Designing a minibinder against a DUF4440 domain-containing protein

The binder covered a stretch of β-sheet and its adjoining loops on the target, a DUF4440 domain-containing protein from an Actinomycetota bacterium. This surface had a largely hydrophobic centre and several acidic side chains around its rim. All complexes described here were modelled, and the binding outcomes were predicted from them rather than measured.

Target sequence: MNPNPDTAGRASSTIDLAELLQRYSDAWHRHDLDAIMSMHTDDTVFHLHNGNGAAVGAPQVREAFQLALAVYPDLSATQTAVEIGETHALVQSVMRSSAAGRVVEAEAVDVFRFVDGLISRKDTYLDTAALAG

Starting binder, 70 residues: MSSLFKALYAWLKSNGGDPYLKEVFEIAVEIFENFVKENPDASDEDVERIERALFQYLKKVMRIVRRQKQ

Structure prediction before any mutation:
Amino acid sequence: MNPNPDTAGRASSTIDLAELLQRYSDAWHRHDLDAIMSMHTDDTVFHLHNGNGAAVGAPQVREAFQLALAVYPDLSATQTAVEIGETHALVQSVMRSSAAGRVVEAEAVDVFRFVDGLISRKDTYLDTAALAG
Amino acid sequence: MSSLFKALYAWLKSNGGDPYLKEVFEIAVEIFENFVKENPDASDEDVERIERALFQYLKKVMRIVRRQKQ
Repeated sequence: MNPNPDTAGRASSTIDLAELLQRYSDAWHRHDLDAIMSMHTDDTVFHLHNGNGAAVGAPQVREAFQLALAVYPDLSATQTAVEIGETHALVQSVMRSSAAGRVVEAEAVDVFRFVDGLISRKDTYLDTAALAG
Repeated sequence: MSSLFKALYAWLKSNGGDPYLKEVFEIAVEIFENFVKENPDASDEDVERIERALFQYLKKVMRIVRRQKQ
């Protein structure tokens, strides 16, 4: 069993950040908003780069994530590349949805910033033209 | 720093430096420098492979950002 929350929230190496990102991906796969938000800082920022502004603070970020899951209830993502530094990570993925009887695939890049082993900022660059198709 | 990164950096500077593209570039450089620092025995091929992988992230972000401005 993992150690207590204080230890789990303080990443001490890139190995710990890799495990955090694995848990984060698993939580998104389950559509588990509580688990997702537990891995973000209270002052976290989420910016989907689609022309709209960023969500600032955990309540706004939770609302943005909830909306994304509601718009694409069968959306899944497969990580195709992960590069992790000391305080940042780059994640490439392919997102898939079969809503409305049409299978679409879109590429995405997520840029993560970490503070004390939690996600303090997530910037998503999603090819929304492919999803509109 | 490889010729691929140098060319991209020059391009970003000449295009007025979109702040989000500049940030992603700086993050990629930090990840690359950390890899080299922590892996002093890495082969030239391994170093080139990670540079190419990081460059692919930058290319994808640039493509997506360009589409959003059209």

The binder met the sheet with its second and third helices. Its V24, I27, I31, Y57, V61, I64 and V65 lay on and around the target's L90, V109 and Y125. At the rim, binder K60, R63 and R67 formed salt bridges with target E107 or D127.

Design 1. The substitution K60→R, in helix 3, was predicted to be deleterious. The lysine had rested on target V109, hydrogen-bonded to Q92 and formed a salt bridge with E107. Arginine carries the same charge on a longer side chain with a broader tip, but it could not be placed reliably in the model, so the contacts gave no explanation. The starting binder remained the best design so far.

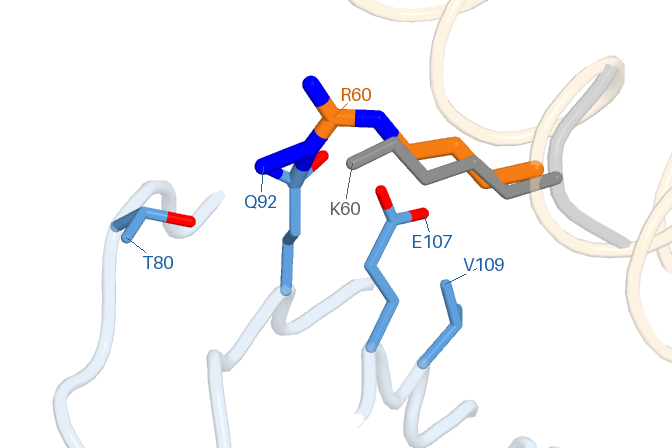
K60→R beside target T80, Q92, E107 and V109, with the old side chain in gray, the new one in orange and target residues in blue. Throughout, dashed lines are the polar contacts of just the one model drawn; some don't hold up in repeat predictions, and the text doesn't count them.

Design 2. With N34→D, in helix 2, predicted affinity increased. The asparagine had only grazed target E86, whereas the aspartate settled against the G85–E86 loop and hydrogen-bonded to the E86 backbone. Binder I31 also gained contact with target G85 and H88. This closer fit probably outweighed both the proximity of two negative charges and the loss of the salt bridge from binder R63 to target D127. D34 was carried forward.

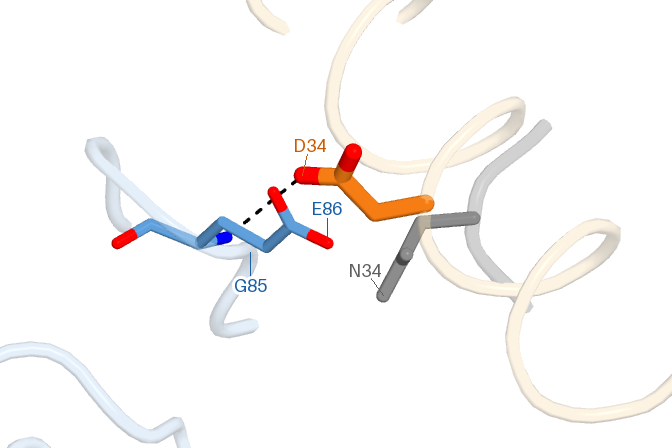
N34→D beside target G85 and E86.

Design 3. Y20→S in helix 2 and Y57→I in helix 3 were together predicted to be beneficial. Binder Y20 had lain against target H47, H49 and Y125, and serine made only glancing contact with the last two. Binder Y57 had spread across the sheet and hydrogen-bonded to its backbone, while isoleucine made a compact, nonpolar contact with target A81, L90 and V109. Binder V24 now reached target V111, and binder R49 formed a salt bridge with target E83. Removing two bulky rings may have let the helices seat better, although neither substitution could be credited alone. Both joined D34 in the new best design so far.

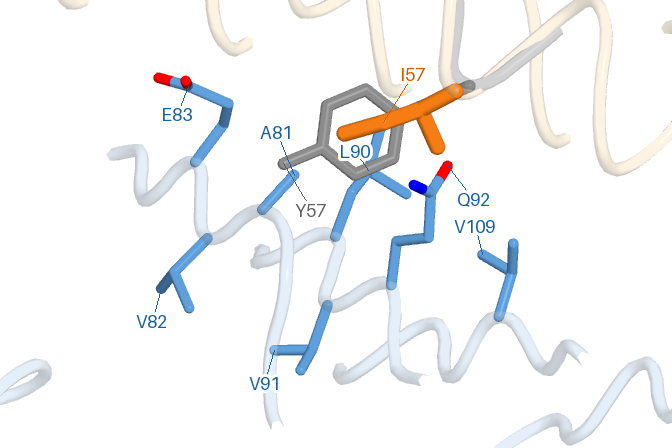
Y57→I among target A81, V82, E83, L90, V91, Q92 and V109.

Design 4. The pair S14→A in helix 1 and R67→K in helix 3 was predicted to be neutral. Position 14 had no lasting contact with the target as either residue. At position 67, lysine lost the arginine's packing against target D127 but kept the salt bridge, as suits another long, positive side chain. Neither substitution was kept.

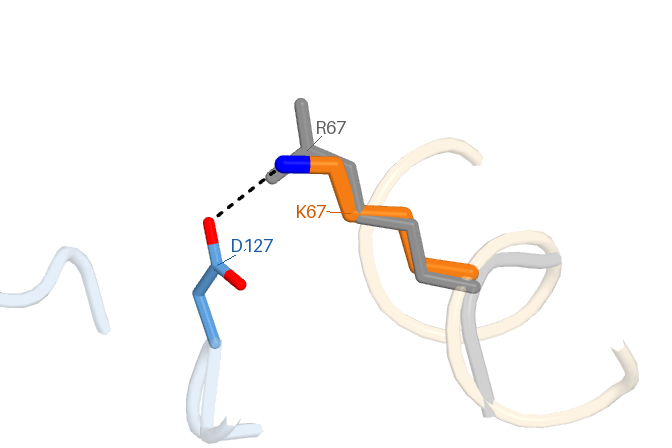
R67→K beside target D127.

Design 5. After V61→A, in helix 3, computed binding went down. Valine had touched both V109 and Y125 of the target, but alanine reached only V109. Contacts shifted elsewhere too: binder S20 gained a backbone hydrogen bond to target Y125, binder E23 approached the similarly charged target D123, and binder R49 lost its salt bridge. The smaller side chain probably left the hydrophobic centre underfilled, and V61 stayed.

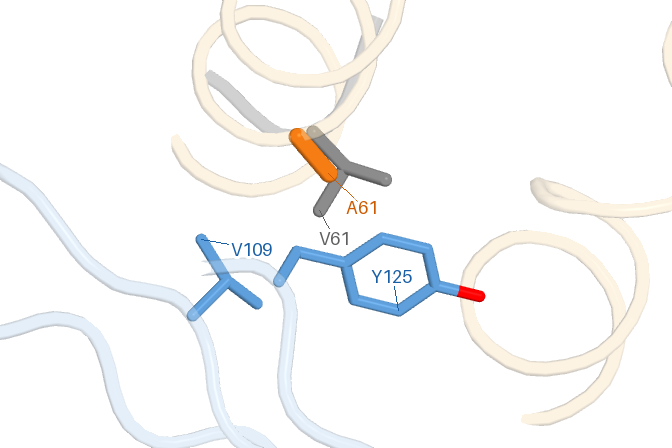
V61→A beside target V109 and Y125.

Design 6. A28→R, in helix 2, was predicted to be severely damaging. Both side chains only brushed target L90, but with arginine the contact of binder V24 with target V111 disappeared, as did the salt bridge from binder R49 to target E83. A large, charged group beside the nonpolar patch may have disturbed how the helices sat, though its own contacts did not explain so large a drop. Alanine was retained.

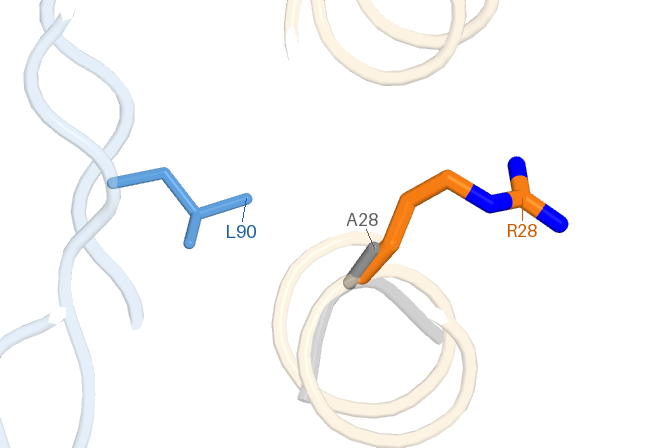
A28→R beside target L90.

Design 7. K60→L, in helix 3, was predicted to be tolerated, with no gain. Leucine lay against target Q92, E107 and V109 just as lysine had, but could not form the salt bridge to E107. That charge pair therefore seemed dispensable as long as a suitable hydrocarbon chain covered the spot. The best design so far kept K60.

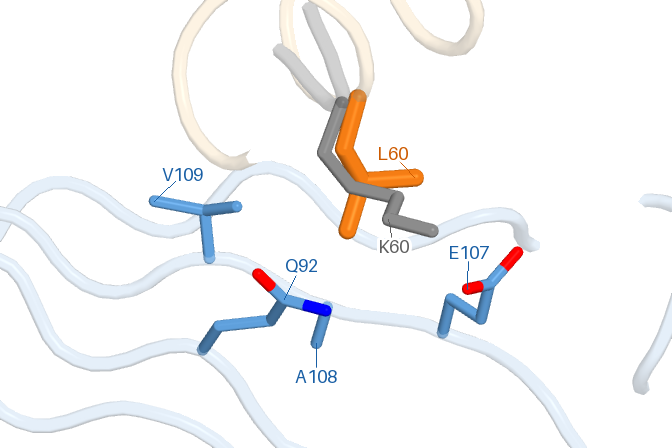
K60→L beside target Q92, E107, A108 and V109.

Design 8. With A53→K, in helix 3, predicted affinity was essentially unchanged. Like alanine, lysine leaned on target E83, yet it formed no salt bridge there, and the one from binder R49 was lost. Placing an opposite charge nearby was evidently not enough to secure an ion pair. The substitution was dropped.

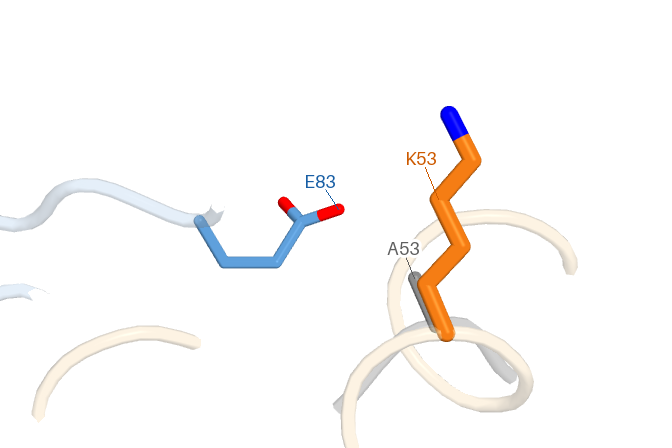
A53→K beside target E83.

Design 9. The charge reversal E38→K, in helix 2, scored level with the best design so far. Glutamate had sat close to the negative charge of target E86, and lysine instead made a packing contact with that residue. The original repulsion may have been weak, as is common where water screens charges at an interface edge. E38 stayed.

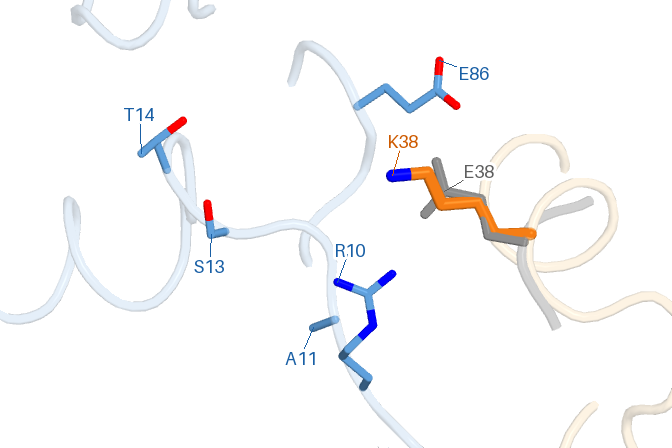
E38→K near target R10, A11, S13, T14 and E86.

Design 10. I31→V and E38→L, both in helix 2, were jointly predicted to be neutral. The shorter valine kept contact with target E83, G85 and H88, gave up A89 and L90, and picked up I84. Leucine replaced the like-charge approach to target E86 with packing. Binder R49 lost its salt bridge, and binder K60 lost contact with target Q92. The effects may have been small or may have cancelled, and the pair was not adopted.

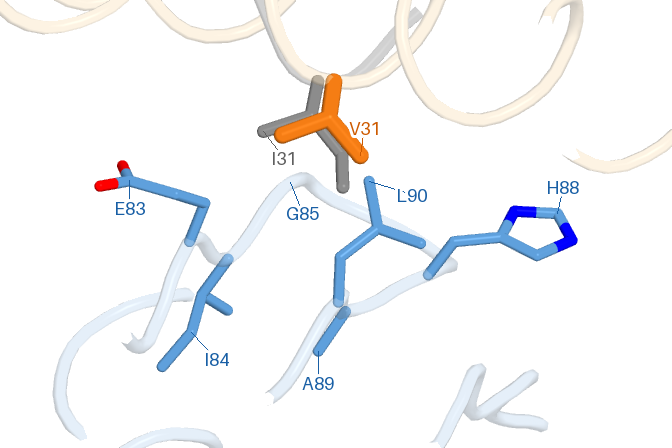
I31→V among target E83, I84, G85, H88, A89 and L90.

Design 11. When I50→Y and V61→A were combined in helix 3, predicted affinity decreased sharply. Isoleucine had hardly reached target E83, whereas tyrosine pressed against it and formed a hydrogen bond. However, binder R49 and A53 lost their contacts with that glutamate, binder I27 left target L90, and A61 again fell short of target Y125. Because V61→A alone had cost less, the tyrosine probably added to the damage in this combination, perhaps by crowding its neighbours. Both were discarded.

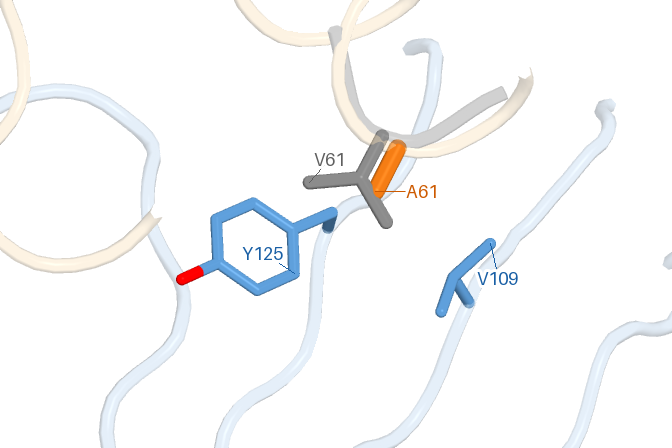
V61→A with target V109 and Y125.

Design 12. R67→K on its own, in helix 3, left computed binding about the same. Here lysine reproduced both the packing and the salt bridge that arginine had made with target D127, suggesting that either basic residue could serve. R67 remained.

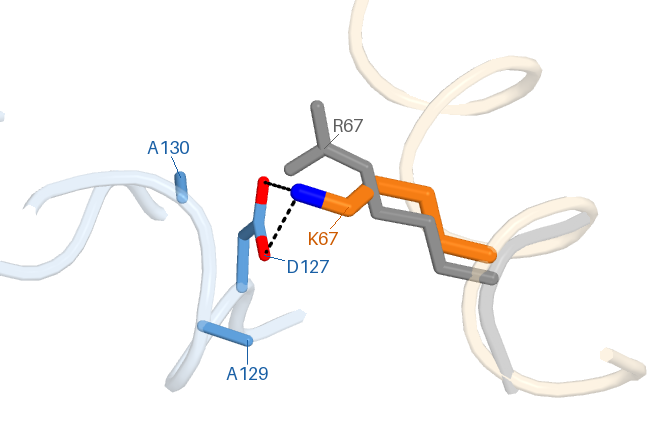
R67→K near target D127, A129 and A130.

Design 13. E38→R, in helix 2, was predicted to be neutral. Arginine turned the like-charge pairing with target E86 into a salt bridge and also reached target T14. Since lysine and, as part of a pair, leucine had likewise brought no gain, this position appeared to contribute little whatever its charge. The substitution was not carried forward.

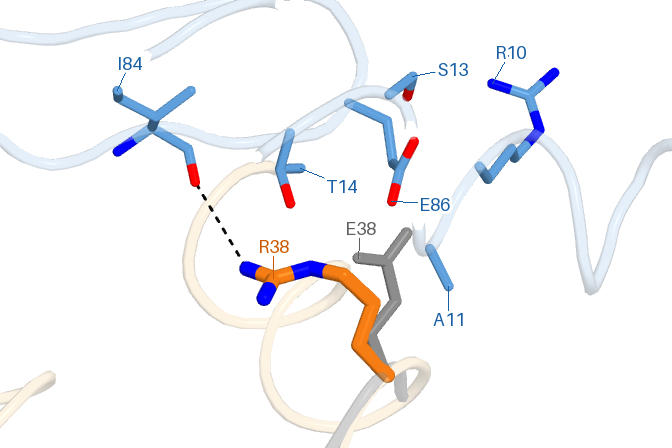
E38→R near target R10, A11, S13, T14, I84 and E86.

Design 14. The design with E30→T in helix 2 and K60→L in helix 3 scored about even with the best design so far. Threonine lost the glutamate's hydrogen bond to target H88 and only skimmed that residue. Leucine again preserved the packing on target Q92, E107 and V109 without the salt bridge. Neither polar interaction seemed essential, but neither substitution was kept.

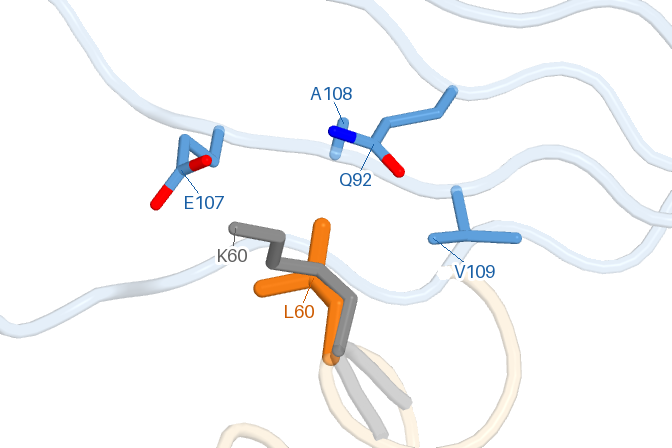
K60→L with target Q92, E107, A108 and V109.

Design 15. F55→Y and R67→K, both in helix 3, were predicted to be tolerated without benefit. Neither aromatic residue at position 55 engaged the target consistently, so the added hydroxyl had no steady partner there. Lysine once more held the arginine's contacts with target D127. The pair was set aside.

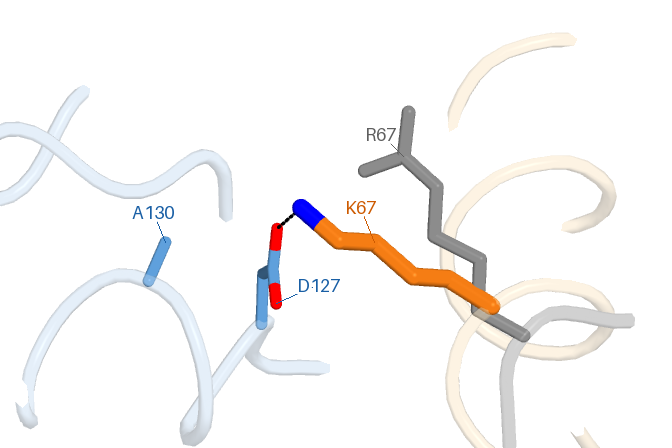
R67→K near target D127 and A130.

Design 16. With E30→D, in helix 2, computed binding held steady. Aspartate, one methylene shorter than glutamate, lost the hydrogen bond to target H88 and made no persistent contact in its place. As with threonine, this suggested that the bond was worth little. E30 was retained.

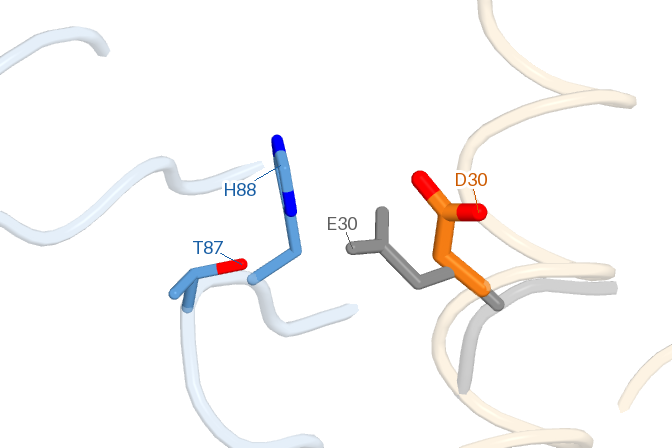
E30→D beside target T87 and H88.

The best design overall was design 3, which carried Y20→S, N34→D and Y57→I. Its predicted binding was far better than that of the starting binder, and its interface was modelled with confidence.

Final sequence: MSSLFKALYAWLKSNGGDPSLKEVFEIAVEIFEDFVKENPDASDEDVERIERALFQILKKVMRIVRRQKQ

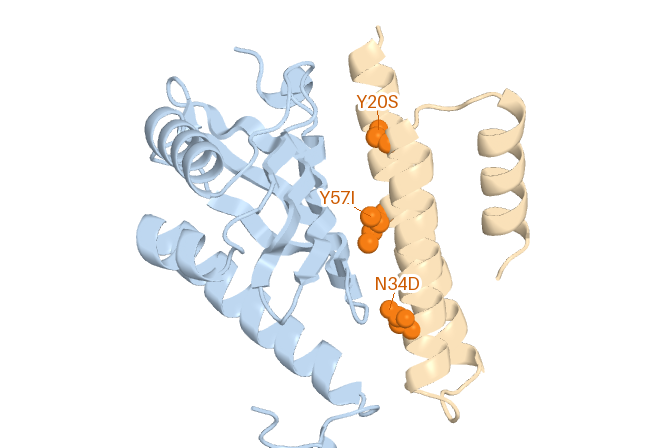
The whole final complex, with the target in pale blue, the binder in pale orange and the side chains that differ from the start as orange spheres.

For this target, the predictions favored a closely fitted aliphatic face. Binder V24, I27, I31, I57, V61, I64 and V65 covered the area around target L90, V109, V111 and Y125, although V24, I27, I64 and V65 were never varied. Position 61 did better with valine, which spanned target V109 and Y125, than with alanine. Isoleucine at 57 together with serine at 20 was preferred over two tyrosines, and aspartate at 34, which engaged the backbone of the target's G85–E86 loop, was preferred over asparagine.

At the acidic rim, binder K37, R49, K60 and R67 paired with target E86, E83, E107 and D127, respectively, but added positive charge at 38 or 53 brought no predicted gain. Binder positions 30 and 38 were permissive, 67 accepted either basic residue, and 60 accepted lysine or leucine. The predictions argued against arginine at 28 or 60 and against shrinking V61, especially alongside a bulky tyrosine at 50.